The target was odorant binding protein 9 from Sirex.

Target sequence: MEKLRLVIILTLCFQTILIRAKLPDWVPPDIIELVAEDKKRCMDEHKVDQATIDKADNGDIPNEQNIKCYMHCMMESFSVIDENGEIEEETFVGFLPEQFQTKARQSLSACANKGGADPCDKLYNTMMCFIPLAPELWYVL

Starting minibinder sequence: MDDVIRRVFEEDPSGEDGEALIEVLRRADPDDWLIRLIPAHIRLIARYERELAETSDGRERGSIRRDLAHAKEFLRQHGRHAIRRAQ

Predicted complex (target, then binder):
Amino acid sequence: MEKLRLVIILTLCFQTILIRAKLPDWVPPDIIELVAEDKKRCMDEHKVDQATIDKADNGDIPNEQNIKCYMHCMMESFSVIDENGEIEEETFVGFLPEQFQTKARQSLSACANKGGADPCDKLYNTMMCFIPLAPELWYVL
Amino acid sequence: MDDVIRRVFEEDPSGEDGEALIEVLRRADPDDWLIRLIPAHIRLIARYERELAETSDGRERGSIRRDLAHAKEFLRQHGRHAIRRAQ
């Protein structure tokens, strides 16, 4: 039983390393562990697989409800967005090193009045505006 | 200090204790993302509490309460870890 638990732990660590290899260099690697339970919950609730998340991480976000609501679910877990799809600017920039915070604020301001059919669609429209303005700041866990 | 931390993360993040903790964290490590997120959540919670006091529509109040609960849960889950990193 201890050998099996060790094998399971080593397997999970290998998967965690692969996920961190996709993150921008400025993203602290400990974020992966901190989001793991929220990620599992949001993936299960919205029926999203890792392949779809990887597309969104590359900036190629499918216009499909499940990935849009996955992103909302993850951002809501860290108070980056409210229930109505409005970005909470101070928490959003709090993830960012100080050198990126001004550009992030300016890019969010430029994308503020995007609407949508629901909060998930509103987030999608905001992010489709944001990504071209600040592509180096975009990632999806 | 333990009583301040407990009150902020488990009871009332938005009062004098919350502002005192924000000041301590701002001096500790401004480059740590988790350290930056704690003051942001304390201030966000204070904002949601003001909005709740000013809002009478039941559906809007329900939405604010759920957002407030999400912000408080973040502090409950991550607040003590952030304090350890500041030390």

Every structure and binding effect described here was predicted by computer, and none was measured.

## Variant 1: Trp33Met + Arg36Phe

Both changes fell in helix 3 of the binder. Trp33 lay against the target's Pro28, Ile31, Leu34 and Phe95, while Arg36 hydrogen bonded to the target backbone at Gly94 and Leu96. The predicted binding call for the pair was a large loss relative to the starting design, which remained the incumbent. The variant could not be placed reliably on the target. Losing either the broad indole ring or the arginine's hydrogen bonds may have been responsible.

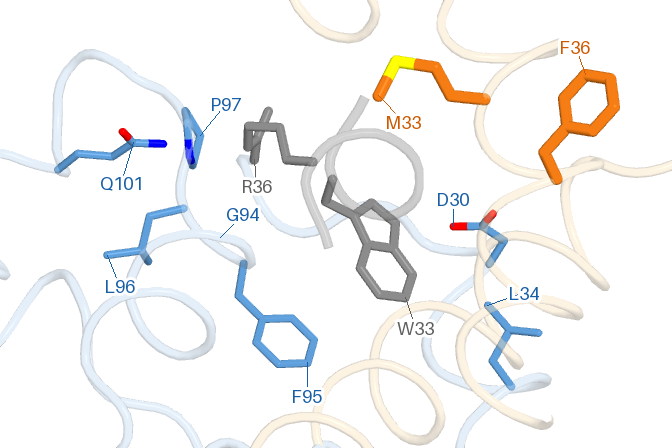
Trp33Met + Arg36Phe laid onto the incumbent's pose, with old side chains gray, new ones orange and target residues, including Leu34, Gly94 and Phe95, blue. Each close-up shows one of several predicted models, with close polar atoms joined by dashes; the discussion ignores those that don't recur across predictions.

## Variant 2: Ala40Ile

The binder's Ala40, in helix 3, only grazed the target's Glu90 and Thr91. With Ala40Ile, predicted binding went down sharply, and the change was dropped. No trustworthy model of the complex emerged. The bulkier, branched side chain may have been hard to accommodate in this particular design.

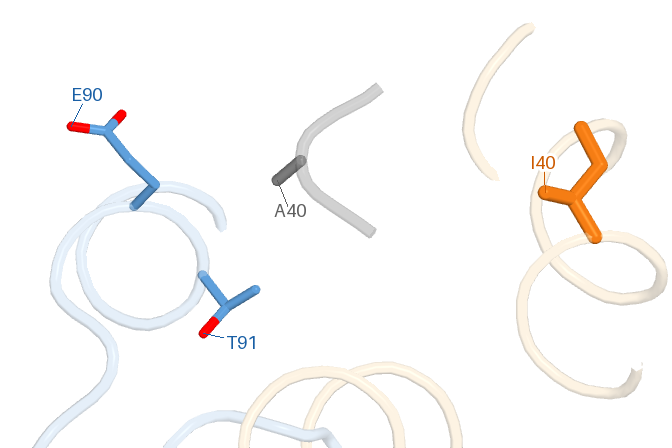
Ala40Ile laid onto the incumbent's pose, beside target Glu90 and Thr91.

## Variant 3: Arg36His + Arg47Tyr

This variant replaced two helix 3 arginines: Arg36, which bonded to the target backbone, and Arg47, which formed a salt bridge with target Glu88. Due to these changes, the modelled interaction was severely undermined, and the incumbent stood. The binder's position became uncertain. Histidine lacks arginine's reach and tyrosine lacks its charge, so either could have contributed.

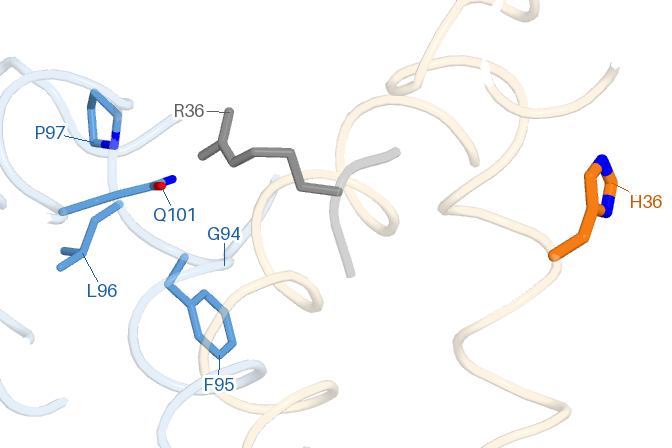
Arg36His laid onto the incumbent's pose, near target Gly94, Phe95 and Leu96.

## Variant 4: Arg36Lys + Ser63Ala

The binder's backbone-bonding Arg36 changed along with Ser63 in helix 4, which brushed the target's Glu83 and Asn84. The pair appeared detrimental to predicted binding and was set aside. No dependable bound arrangement was found. Lysine keeps the positive charge but lacks arginine's flat array of hydrogen bond donors, which may have mattered, although the serine's share was not separated.

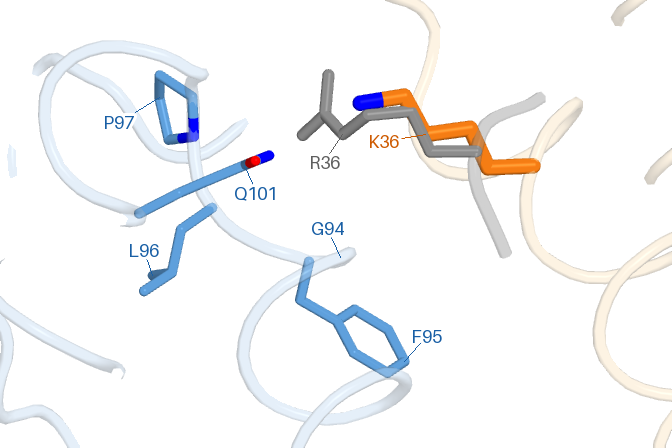
Arg36Lys with target Gly94, Leu96 and Gln101.

## Variant 5: Arg36Thr

Here the binder's Arg36, partner of the target backbone at Gly94 and Leu96, changed alone. According to the prediction, Arg36Thr made the binder far worse at holding the target, so arginine stayed. The complex was too uncertain for contacts to be read. Together with the earlier replacements, this suggested that the starting design relied on arginine's length and hydrogen bonding head at this position.

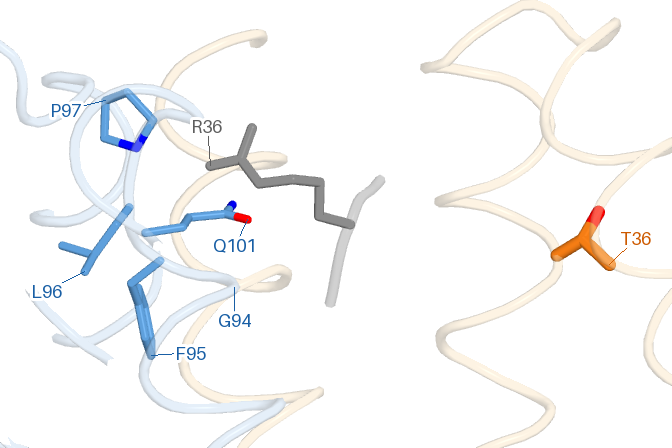
Arg36Thr laid onto the incumbent's pose, facing target Gly94, Phe95 and Leu96.

## Variant 6: His70Arg

His70, in helix 4 of the binder, rested against the target's Glu76. Where His70Arg was made, computed affinity climbed, and the variant became the incumbent. Arg70 kept that packing and added salt bridges to target Glu76 and Glu83. A long, reliably positive side chain probably suited this acidic patch better than a mostly neutral histidine, especially with the binder's own Asp67 close to the same acids.

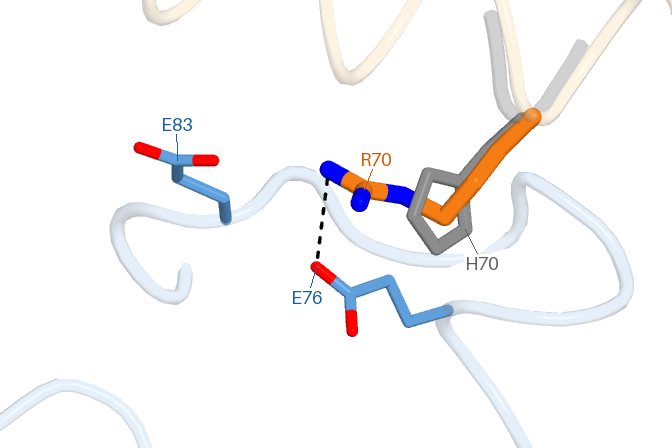
His70Arg with target Glu76 and Glu83.

## Variant 7: Ala40Ile + Ala71Thr

In the new incumbent, Ala40 sat against target Thr91, and Ala71 in helix 4 scarcely reached target Ser79. The computed binding call for the pair was a large loss, and it was rejected. Ile40 met target Thr91 and Gly94, while Thr71 still made little contact with Ser79. Elsewhere, binder Leu37 left target Gly94, and binder Arg70 lost its bridge to target Glu83. The added bulk may have nudged the helices out of their earlier fit.

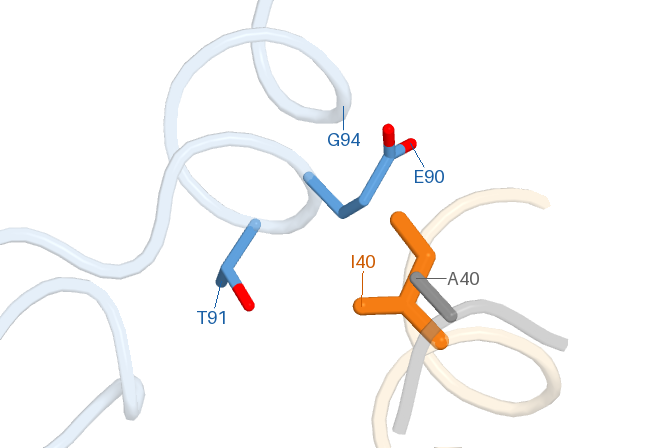
Ala40Ile among target Glu90, Thr91 and Gly94.

## Variant 8: Ala40Ile + Glu60Arg

The binder's Ala40, against target Thr91, was next changed with Glu60, a helix 4 residue without a lasting target contact. With this pair, modelled binding went down, and the incumbent was kept. Ile40 leaned on target Glu90 and Thr91, and Arg60 found no regular partner. These contacts did not explain the decline.

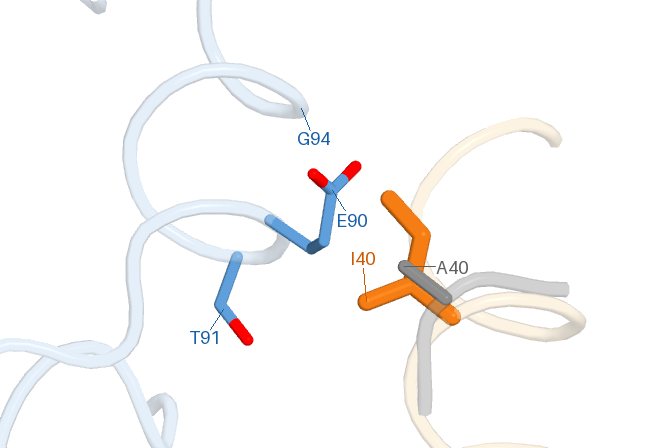
Ala40Ile in this variant, with target Glu90, Thr91 and Gly94.

## Variant 9: Asp12Ala

Asp12 lay in a binder loop and made no consistent contact with the target. Due to Asp12Ala, the predicted interaction was badly undermined, and aspartate was retained. Ala12 did not engage the target either, yet binder Arg36 and Leu37 both lost hold of target Gly94, and binder Asp67 lost its hydrogen bond to the backbone of target Glu83. Aspartate often stabilizes turns, so it may have supported the binder's shape from outside the interface.

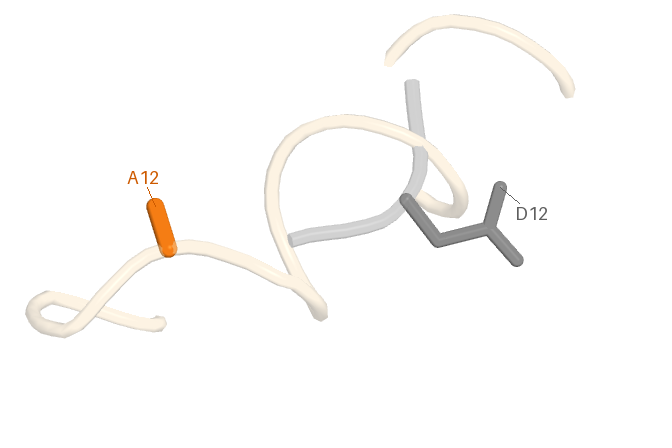
Asp12Ala, with the old binder laid onto the new pose and no target residue near enough to draw.

## Variant 10: Arg66Gln + Phe74Arg

On binder helix 4, Arg66 formed a salt bridge with target Glu83, and Phe74 lay against target Phe78. The pair appeared detrimental to binding in the prediction and was not kept. Gln66 had no stable partner. Arg74 bridged to target Glu76 and touched Ser77, but also approached the target's positive Arg41. The binder shifted, losing its contacts with target Gly94 and the bond from its His41 to the backbone of target Phe78. The new salt bridge apparently could not offset the repulsion and lost contacts.

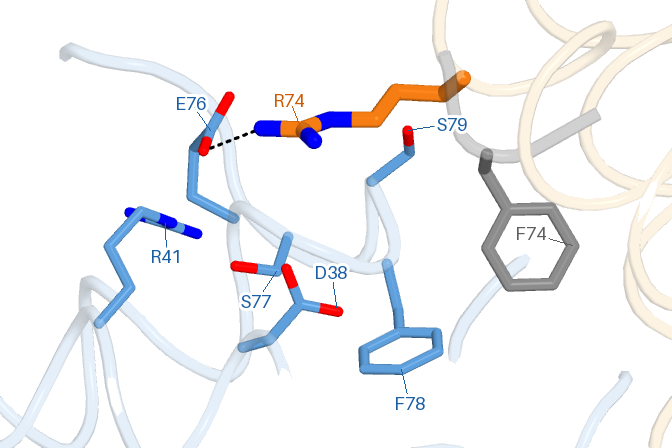
Phe74Arg with target Arg41, Glu76, Ser77 and Phe78.

## Variant 11: Tyr48Leu + Phe74Val

Tyr48, in binder helix 3, touched and hydrogen bonded to target Glu88, while the binder's Phe74 met target Phe78. According to the prediction, replacing both rings made the binder worse at holding the target, so the incumbent stayed. Val74 still reached Phe78, but Leu48 had no persistent contact, and several other contacts rearranged. The missing hydroxyl or valine's smaller surface could have been the cause.

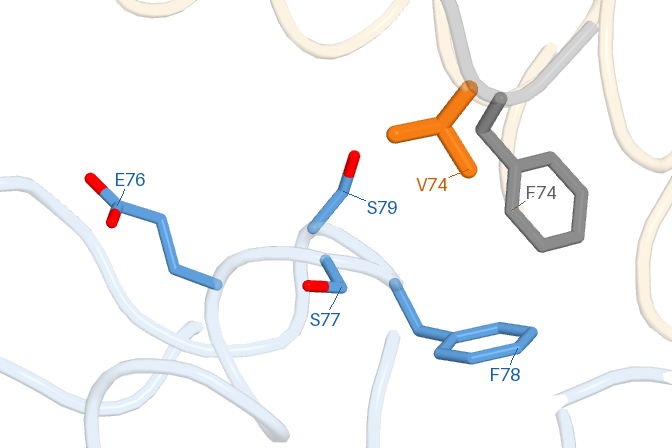
Phe74Val near target Ser77, Phe78 and Ser79.

## Variant 12: Arg47Asn + Arg66Glu

The binder's Arg47 and Arg66 formed salt bridges with target Glu88 and Glu83, respectively. Where both were changed, expected affinity fell steeply, and the variant was discarded. No convincing docked position remained. Removing one positive charge and reversing another probably weakened attraction to this acidic surface and added repulsion.

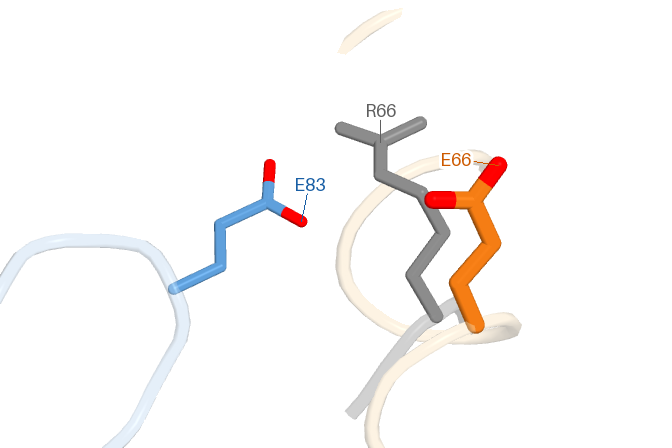
Arg66Glu laid onto the incumbent's pose, beside target Glu83.

## Variant 13: Ala71Thr + His78Met

In binder helix 4, Ala71 only skimmed target Ser79, and His78 rested on target Leu34. The predicted binding call for the pair was a gain, and both changes joined Arg70 in the incumbent. Thr71 now packed against Ser79 and hydrogen bonded to it through side chain and backbone, while binder His41 let go of that serine. Met78 stayed on Leu34. Binder Phe74 additionally reached target Leu34 and Phe95, and binder Leu44 reached target Thr91. A better polar match and fuller hydrophobic packing may both have helped, but neither change was tested alone.

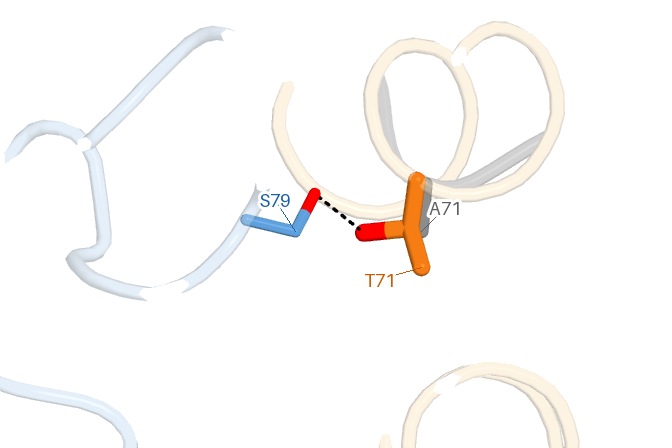
Ala71Thr with target Ser79.

## Variant 14: Arg66Gln + Arg70Met

The incumbent's Arg66 formed a salt bridge with target Glu83, and its Arg70 lay along and bridged to target Glu76. With both made neutral, computed binding went down sharply, so the arginines were kept. Met70 still touched Glu76, but Gln66 hardly reached either acid. Farther away, binder Trp33 lost target Asp30, and binder Gln77 lost its bond to the backbone of target Leu34. Packing without positive charge seemed insufficient at this patch.

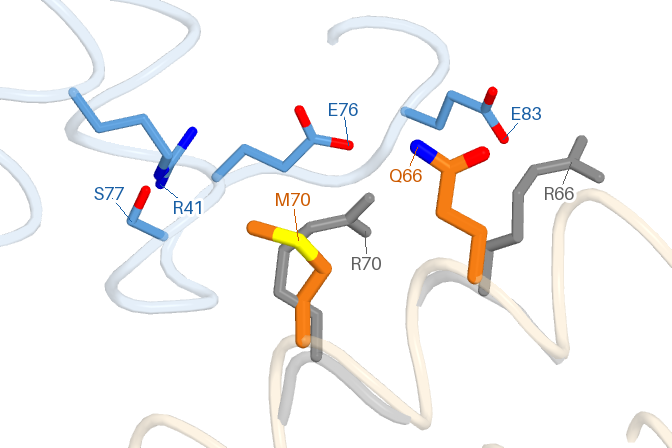
Arg66Gln + Arg70Met with target Arg41, Glu76, Ser77 and Glu83.

## Variant 15: Arg7Glu + Ala40Ile

Arg7, in binder helix 1, had no sustained target contact, and the binder's Ala40 sat against target Thr91. Due to this pair, the predicted interaction was reinforced, and the variant became the incumbent. Ile40 pressed against target Glu90 and Thr91, while Glu7 remained unengaged. Binder Trp33, Arg36 and Leu44 lost contacts with target Phe95, Leu96 and Thr91, respectively.

The contacts did not explain the gain, since Ile40 had the same partners in variant 8. Ala40Ile had fared poorly in every earlier setting, so either Glu7 helped indirectly or the presence of both Thr71 and Met78 may have made the isoleucine easier to accommodate; these possibilities were not tested.

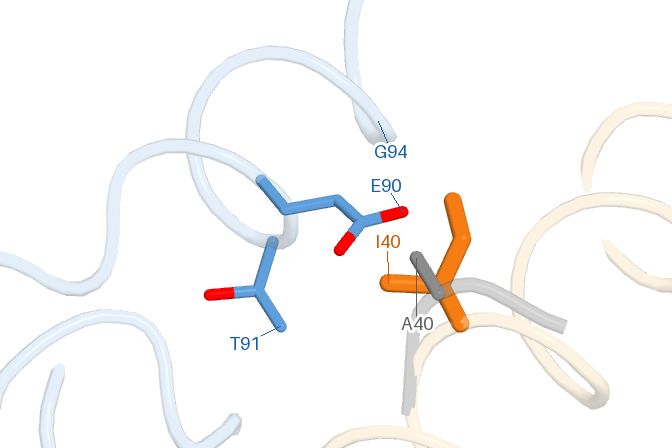
Ala40Ile next to target Glu90, Thr91 and Gly94.

## Variant 16: Leu37Thr

Leu37, in binder helix 3, lay against the target's Gly94 and Phe95. Leu37Thr appeared detrimental to modelled binding, and leucine was retained. Thr37 reached only Phe95, and binder Arg43 lost its salt bridge to target Glu90. Binder Trp33 regained Phe95 and binder Arg36 regained its bonds to the target backbone, but these did not compensate. A shorter, more polar side chain probably covered this nonpolar spot less well.

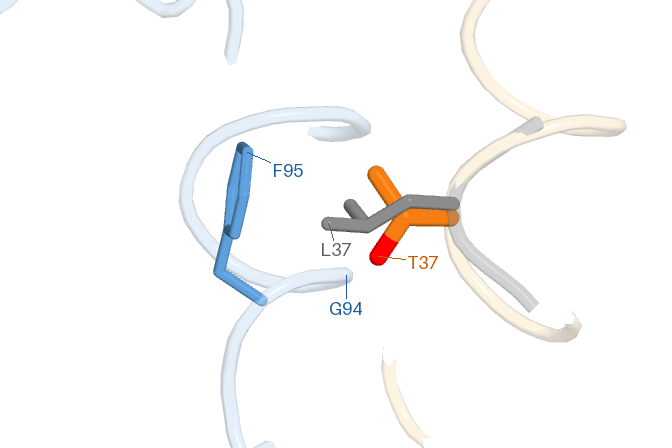
Leu37Thr with target Gly94 and Phe95.

## The resulting design

Variant 15 was the best overall and was predicted to be far better than the start. It carried Arg7Glu + Ala40Ile + His70Arg + Ala71Thr + His78Met.

Final sequence: MDDVIREVFEEDPSGEDGEALIEVLRRADPDDWLIRLIPIHIRLIARYERELAETSDGRERGSIRRDLARTKEFLRQMGRHAIRRAQ

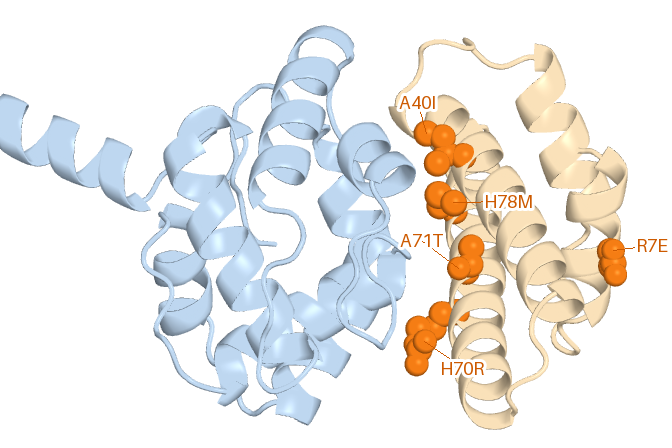
The whole final complex, with the target pale blue, the binder pale orange and side chains that differ from the start as orange spheres.

## What this target wanted from a binder

The predictions favored long, positive side chains facing the target's acids: binder Arg66 at target Glu83, Arg70 at Glu76 and Glu83, and Arg47 at Glu88. His70Arg was the only gain traced to a single change. Binder Arg43 and Arg85 also bridged to target Glu90 and Asp30, respectively, but were never varied.

They also favored sizeable hydrophobic residues over the target's Leu34, Phe78 and Phe95, supplied by the binder's Trp33, Leu37, Phe74 and Met78. Hydroxyl groups on binder Tyr48 and Thr71 matched target Glu88 and Ser79. Apart from Leu37, this evidence came from paired changes, and the binder's Ile40 was favored only alongside its Glu7, Thr71 and Met78.

The predictions argued against neutralizing or reversing the binder's interface arginines, shrinking its Leu37 or replacing its aromatic rings. They also urged caution with binder Asp12 and Arg36: neither had a steady target contact in the final model, yet replacing either alone in an earlier design brought a large predicted loss.